The surface this binder covers is a largely hydrophobic stretch of β-strands and neighbouring loops on ThiS, a sulfur carrier protein from Vibrionaceae. It offers side chains to lean against and exposed backbone to pair with.

Here is the target: MQIWLNDQSYTPVAADNLLALVHELSLPEQSLAMSVAGNIVPRSQWQQTPLTEGIQIALFQAIAGG

And here is our starting point, an 80-residue minibinder: DYYYVLAQMDYELKDRFRKRIVENFNVKIQSGESGGDYYFLFEVPAKLLKKFLKFADELADELKKESGNSKIDIELFTKQ

In silico complex, binder last:
């Protein structure tokens, strides 16, 4: 299965949802925002949002010191 | 280059907030909703960031006063 992360292809090792993907990539969960196909997916919905073939995911990181 | 401004607010404020932003800025917008909250993510050119943030903060304060105890939170992001 292949997905898109900020327009770069990625093949998940074991993740099947957005929360698992965050953990697989070792991303800082508390300061991350995500969208799927141009729609914001709040953190409370990550675990129930499945990864599917060709899903378009954008990743955004909060700016420290702001 | 671009910055990304996330605005999270009570659902009732979404139309007024969006209207005021689009009247003053031509920026790309993504949105979402969950549990009575509404989310905007604005893609803001770096050269407009200071002006955009000042406007958005002042708008948030204005709408909170008009709506009483309504919540609006604004955070700054970069694309990972």

The binder's fourth strand and tail run along target residues L59 to I63, while its second and third strands cover target I40 and P42. Every structure here is computed, and so is every verdict on whether binding rises, falls or holds; nothing is measured. Substitutions are always in the binder, and each mutant is built from, and compared with, the best design so far.

We begin with Q30→T, and predicted affinity decreases. On the second strand, glutamine touches target G38 and hydrogen-bonds to target S35. Threonine contacts target G38 and I40 but makes no hydrogen bond, perhaps because its polar group has less reach.

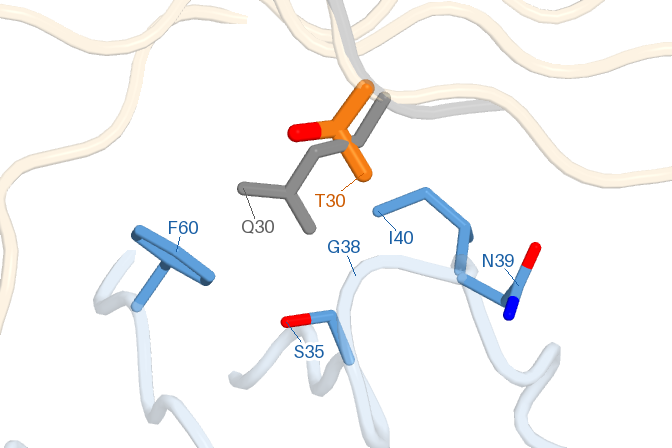
Q30→T near target S35, G38 and I40, with the old side chain gray, the new one orange and target residues blue. In every panel, a dashed line is a polar contact in that particular model; some don't hold up in repeat predictions, and the text doesn't count them.

With Y4→I, predicted binding is greatly reduced. The first-strand tyrosine rests against target F60, whereas the mutant cannot be placed reliably. Possibly a short, branched side chain is a poor partner for that ring.

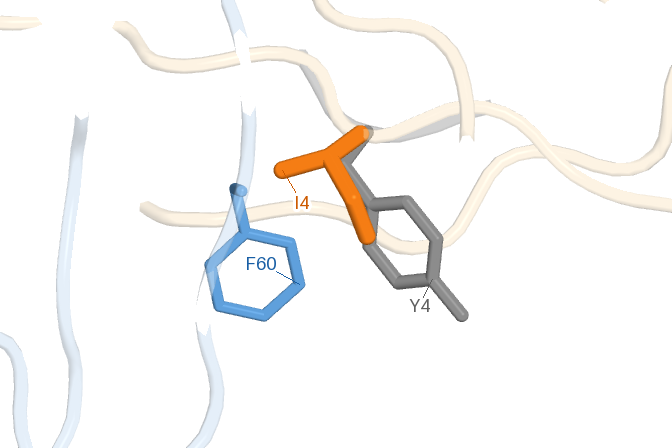
Y4→I beside target F60, with the mutant laid onto the earlier design's pose.

Next comes Q80→L, and the modelled interface improves greatly. The terminal residue keeps its backbone pairing with target L59 and its contacts with target L59 and Q61. It now also reaches target L27, and its backbone hydrogen-bonds to target N6. Leucine probably suits this leucine-lined patch better than a polar amide, which is costly to take out of water. We carry it forward.

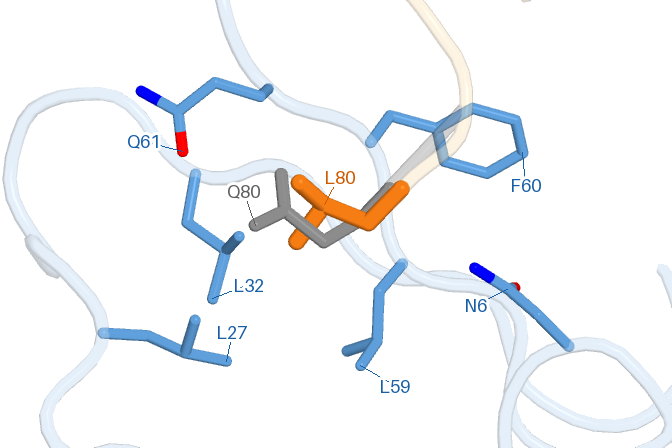
Q80→L among target N6, L27, L59 and Q61.

For E62→D + L80→Q, predicted affinity decreases. Binder position 62, in the second helix, has no lasting target contact either way. The restored glutamine gives up target N6, L27 and Q61, making it the likelier cause.

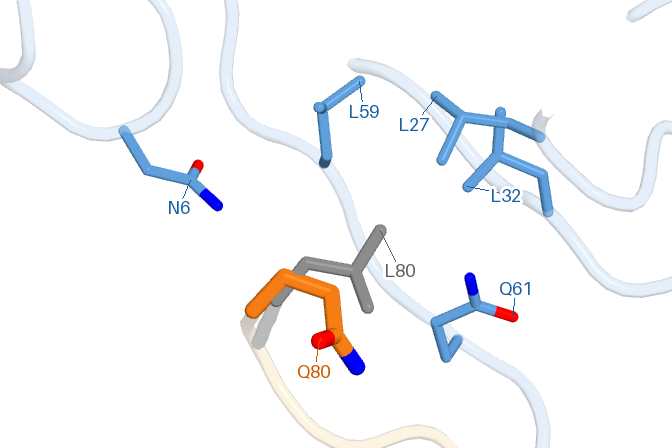
L80→Q with target N6, L27, L59 and Q61.

Y3→F + Q30→H makes the modelled interface deteriorate sharply. On the first strand, phenylalanine meets target I63 as tyrosine does. Histidine trades the hydrogen bond to target S35 for one to the target's G38 backbone and leaves target I40, while binder L80 loses target L27. Either substitution could be responsible.

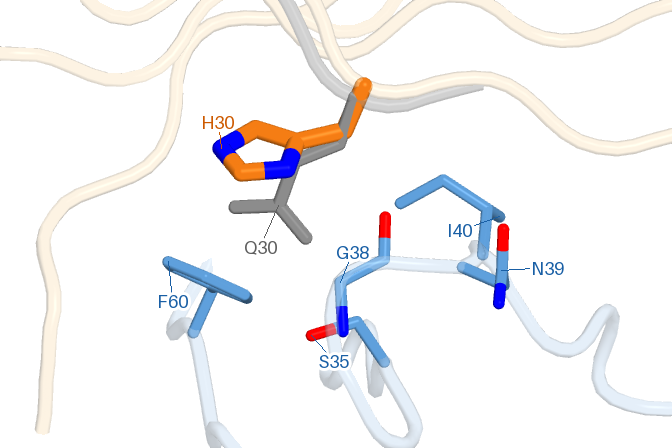
Q30→H beside target S35, G38 and I40.

Now take L41→R + L80→K: predicted binding is greatly reduced. Binder L41, on the third strand, normally lies against target I40 and F60, and binder L80 against target L27 and L59. The mutant has no dependable placement, plausibly because both hydrophobic patches would have to accept a charge.

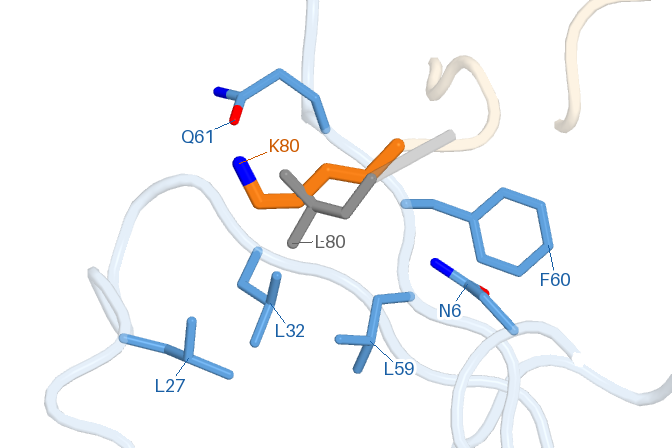
L80→K near target L27, L59 and Q61.

With Y38→E + L80→Q, predicted affinity decreases. Neither residue at binder position 38, on the third strand, steadily engages the target. Glutamine keeps the backbone hydrogen bonds this time but again misses target L27, suggesting that this nonpolar contact matters.

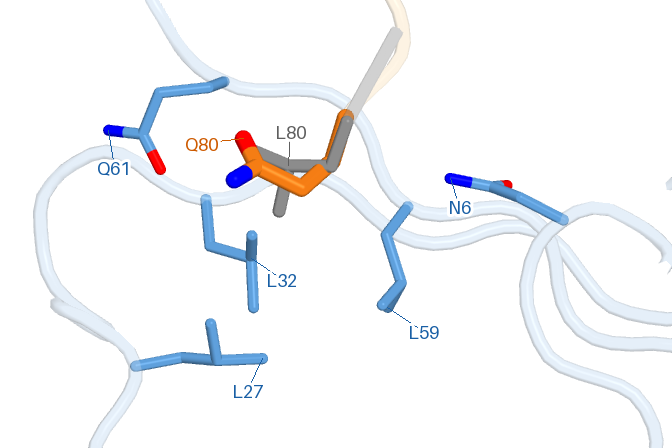
L80→Q among target N6, L27 and L59.

Y39→W + T78→I leaves predicted binding essentially unchanged. On the third strand, tryptophan keeps target I40 and exchanges target P42 for N39. On the fourth, isoleucine preserves threonine's backbone pairing with target Q61 and contact with target I63. Binder L6 gains target I40 while binder Q30 loses its contacts, so gains and losses may cancel. Neither substitution is kept.

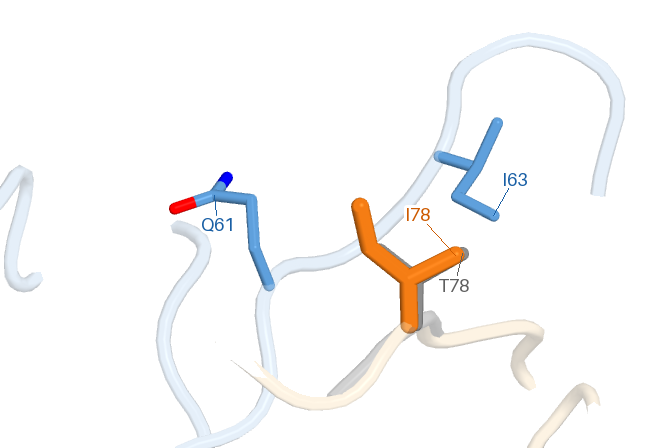
T78→I beside target Q61 and I63.

For L41→I + L76→F, the modelled interface deteriorates. Phenylalanine, on the fourth strand, retains leucine's backbone pairing and contact with target I63. Isoleucine, however, leaves target I40 and only grazes target G38 and F60, and binder Y3 and Y4 lose their contacts. Looser packing may be the cost, despite new contacts from binder L6.

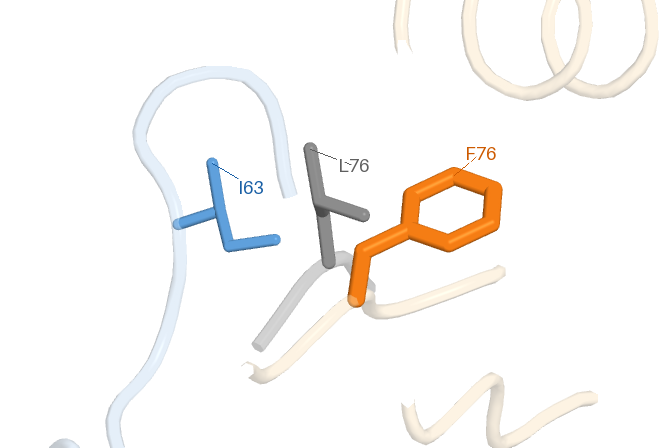
L76→F against target I63.

With L41→I + K79→W, predicted affinity decreases steeply. Here isoleucine holds target I40 and F60, and the fourth-strand tryptophan adds target A58 to lysine's partners, target N6 and F60. Binder L80 loses target L27, but the contacts otherwise do little to explain so large a drop.

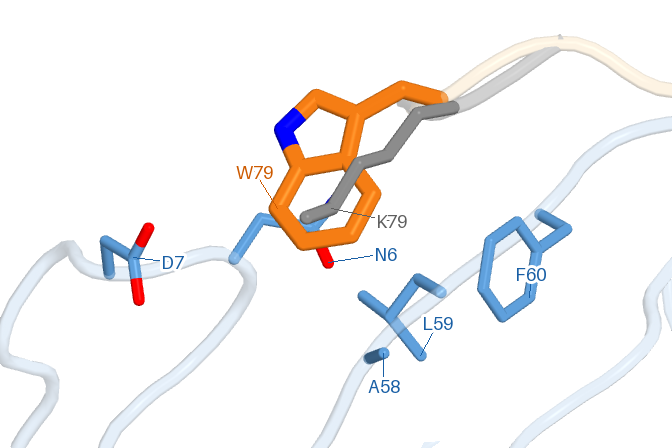
K79→W among target N6, A58 and F60.

F77→H + K79→Y greatly reduces predicted binding. Binder F77, on the fourth strand, spans target L32, A33, F60, Q61 and A62; the smaller, more polar histidine loses L32 and A33. Tyrosine adds a hydrogen bond to target D7, while binder L80 loses target Q61. The lost packing seems to outweigh the new bond.

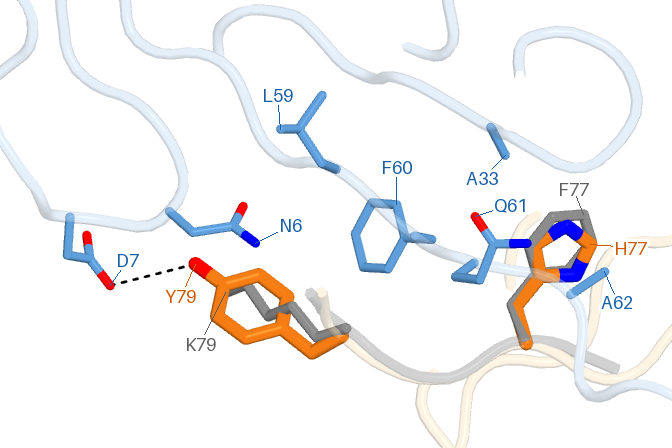
F77→H + K79→Y with target N6, D7, A33, F60 and A62.

Now G32→A + Y39→E, and predicted affinity increases. On the second strand, glycine only brushes target I40, whereas alanine meets target I40 and P42, perhaps filling a gap with its methyl group. Glutamate keeps tyrosine's contacts with that same pair. Binder Q30 shifts its hydrogen bond from target S35 to the target's I40 backbone, which binder S31 releases. We cannot divide the credit, and both substitutions go forward.

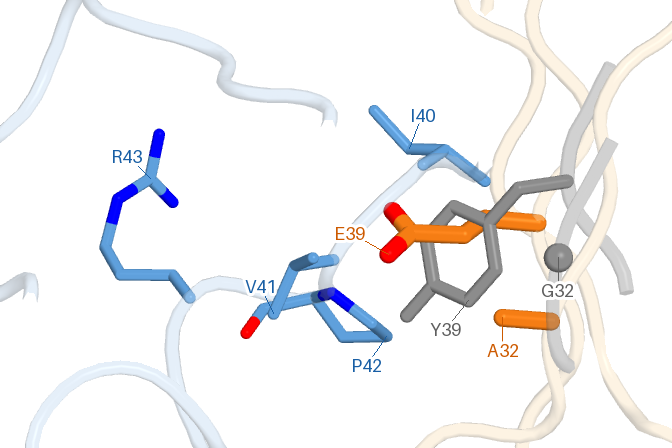
G32→A + Y39→E around target I40 and P42.

With Q30→G, the modelled interface deteriorates severely. Glutamine lies along target G38, N39 and I40 and bonds to the backbone there; glycine scarcely reaches target G38 and N39. Removing the side chain probably costs both packing and strand rigidity.

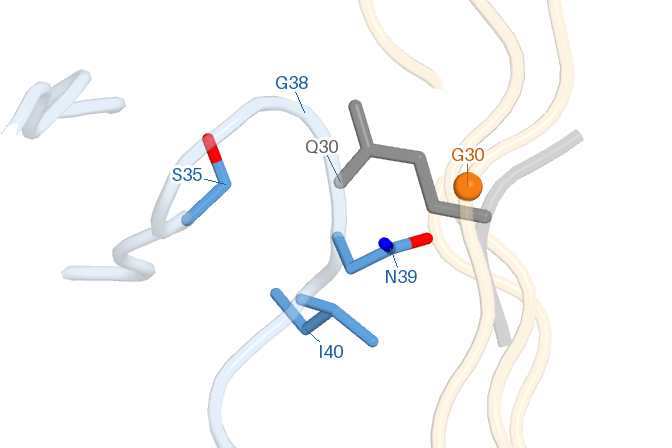
Q30→G near target G38, N39 and I40.

For D1→S + S34→D, predicted binding is improved. The binder's first residue makes no persistent target contact in either form. On the second strand, aspartate keeps serine's contact with target P42 and adds a hydrogen bond to target S44. Carboxylates are good acceptors, so this is the likelier contributor. Both substitutions join the best design so far.

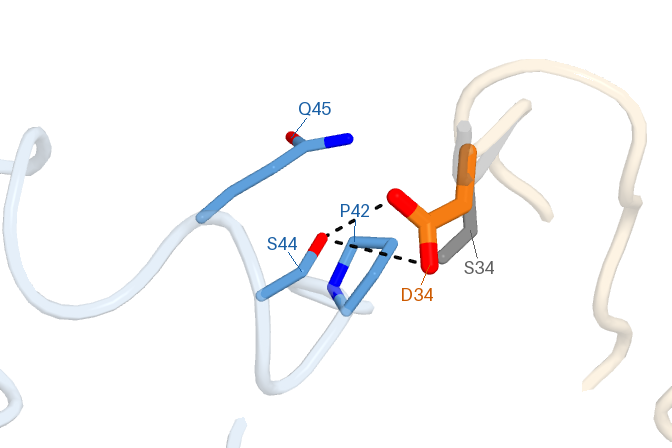
S34→D beside target P42, S44 and Q45.

With D34→L + F77→L, predicted affinity decreases sharply. At binder position 34, leucine still touches target P42 but cannot hydrogen-bond to target S44. At 77 it falls short of target L32 and A33, as histidine does. Both losses may contribute.

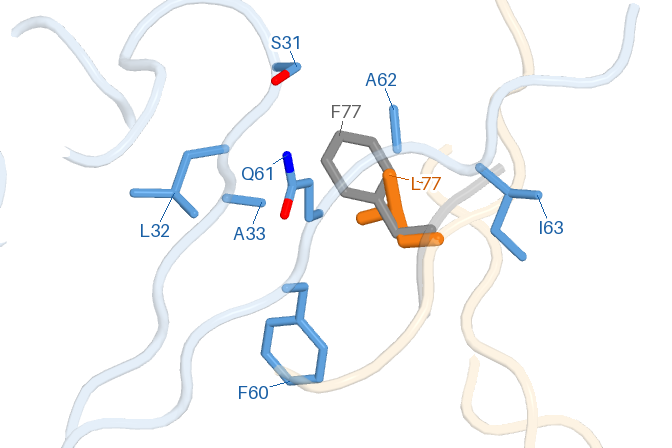
F77→L among target L32, A33, F60 and A62.

Y4→M + L80→A reduces predicted binding. Methionine maintains the contact with target F60. Alanine keeps the backbone hydrogen bonds and touches target L59 and F60, but loses target L27 and Q61, presumably because it is too short.

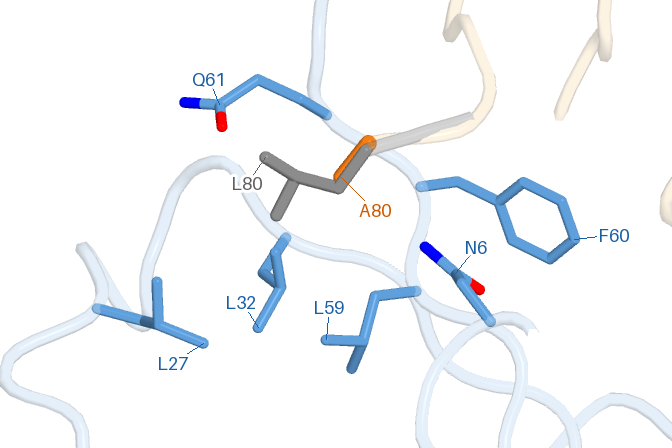
L80→A near target L27, L59, F60 and Q61.

For E39→T + L76→M, the modelled interface deteriorates. Methionine reproduces leucine's interactions with target I63. Threonine loses target P42 and only skims target I40, suggesting that binder position 39 needs more length.

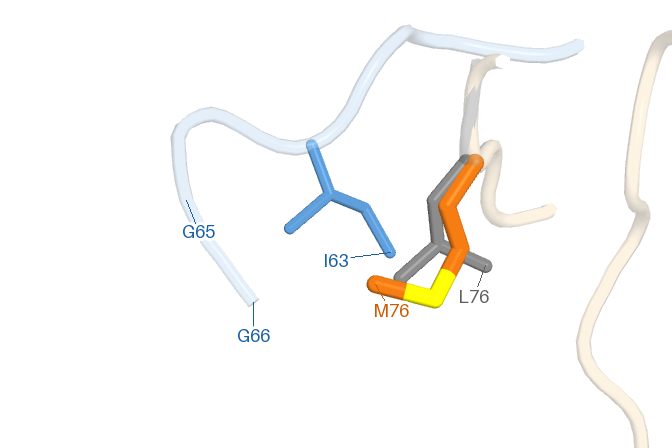
L76→M beside target I63, G65 and G66.

Take E39→N + L80→G, and predicted affinity decreases greatly. Asparagine likewise loses target P42 and hardly meets target I40, while glycine retains only the backbone pairing with target L59. Hydrogen bonds rearrange elsewhere, apparently without making up for the missing packing.

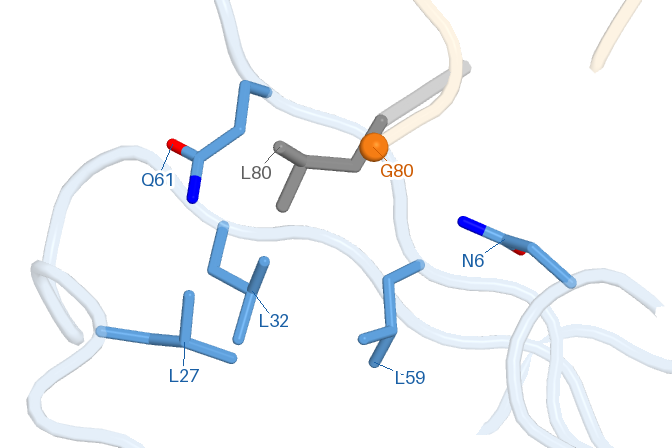
L80→G with target N6, L27, L59 and Q61.

With L41→I + L80→R, predicted binding is greatly reduced. Isoleucine keeps target I40 and F60. Arginine reaches target L27 and L59 but loses target Q61 and the hydrogen bond to target N6. A charge beside those leucines may be costly, although branching at binder position 41 could share the blame.

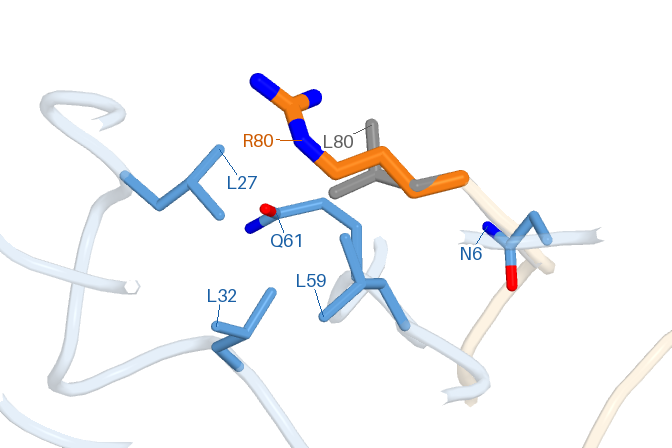
L80→R among target N6, L27, L59 and Q61.

The best design overall carries D1→S + G32→A + S34→D + Y39→E + Q80→L. Its interface is modelled with confidence, and its predicted binding is greatly improved over the start.

Here is its sequence: SYYYVLAQMDYELKDRFRKRIVENFNVKIQSAEDGGDYEFLFEVPAKLLKKFLKFADELADELKKESGNSKIDIELFTKL

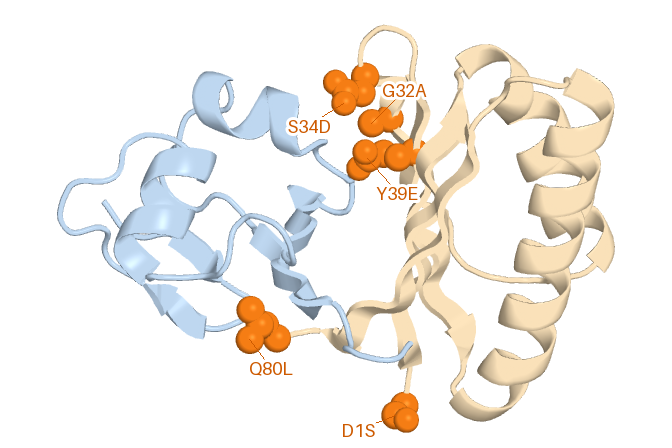
The whole final complex, with the target pale blue, the binder pale orange and side chains that differ from the start as orange spheres.

So what does this target want? The predictions favor backbone pairing from binder positions 76, 78 and 80 to target I63, Q61 and L59, supported by hydrophobic side chains. Leucine at binder position 80, reaching target L27, is the only gain traced to a single substitution. Around target F60, they favor the binder's Y4, L41 and F77, whose ring also extends to target L32 and A33.

Along target G38 to S44, the preferred binder has glutamine at 30, alanine at 32, a hydrogen-bond acceptor such as aspartate at 34, and a side chain at 39 long enough to cover target I40 and P42.

In the binder, the predictions argue against shortening 30 or putting isoleucine at 4. With less certainty, because the substitutions come in pairs, they also discourage charge or β-branching at 41, smaller residues at 39 and 77, aromatics at 79, and tiny or charged residues at 80.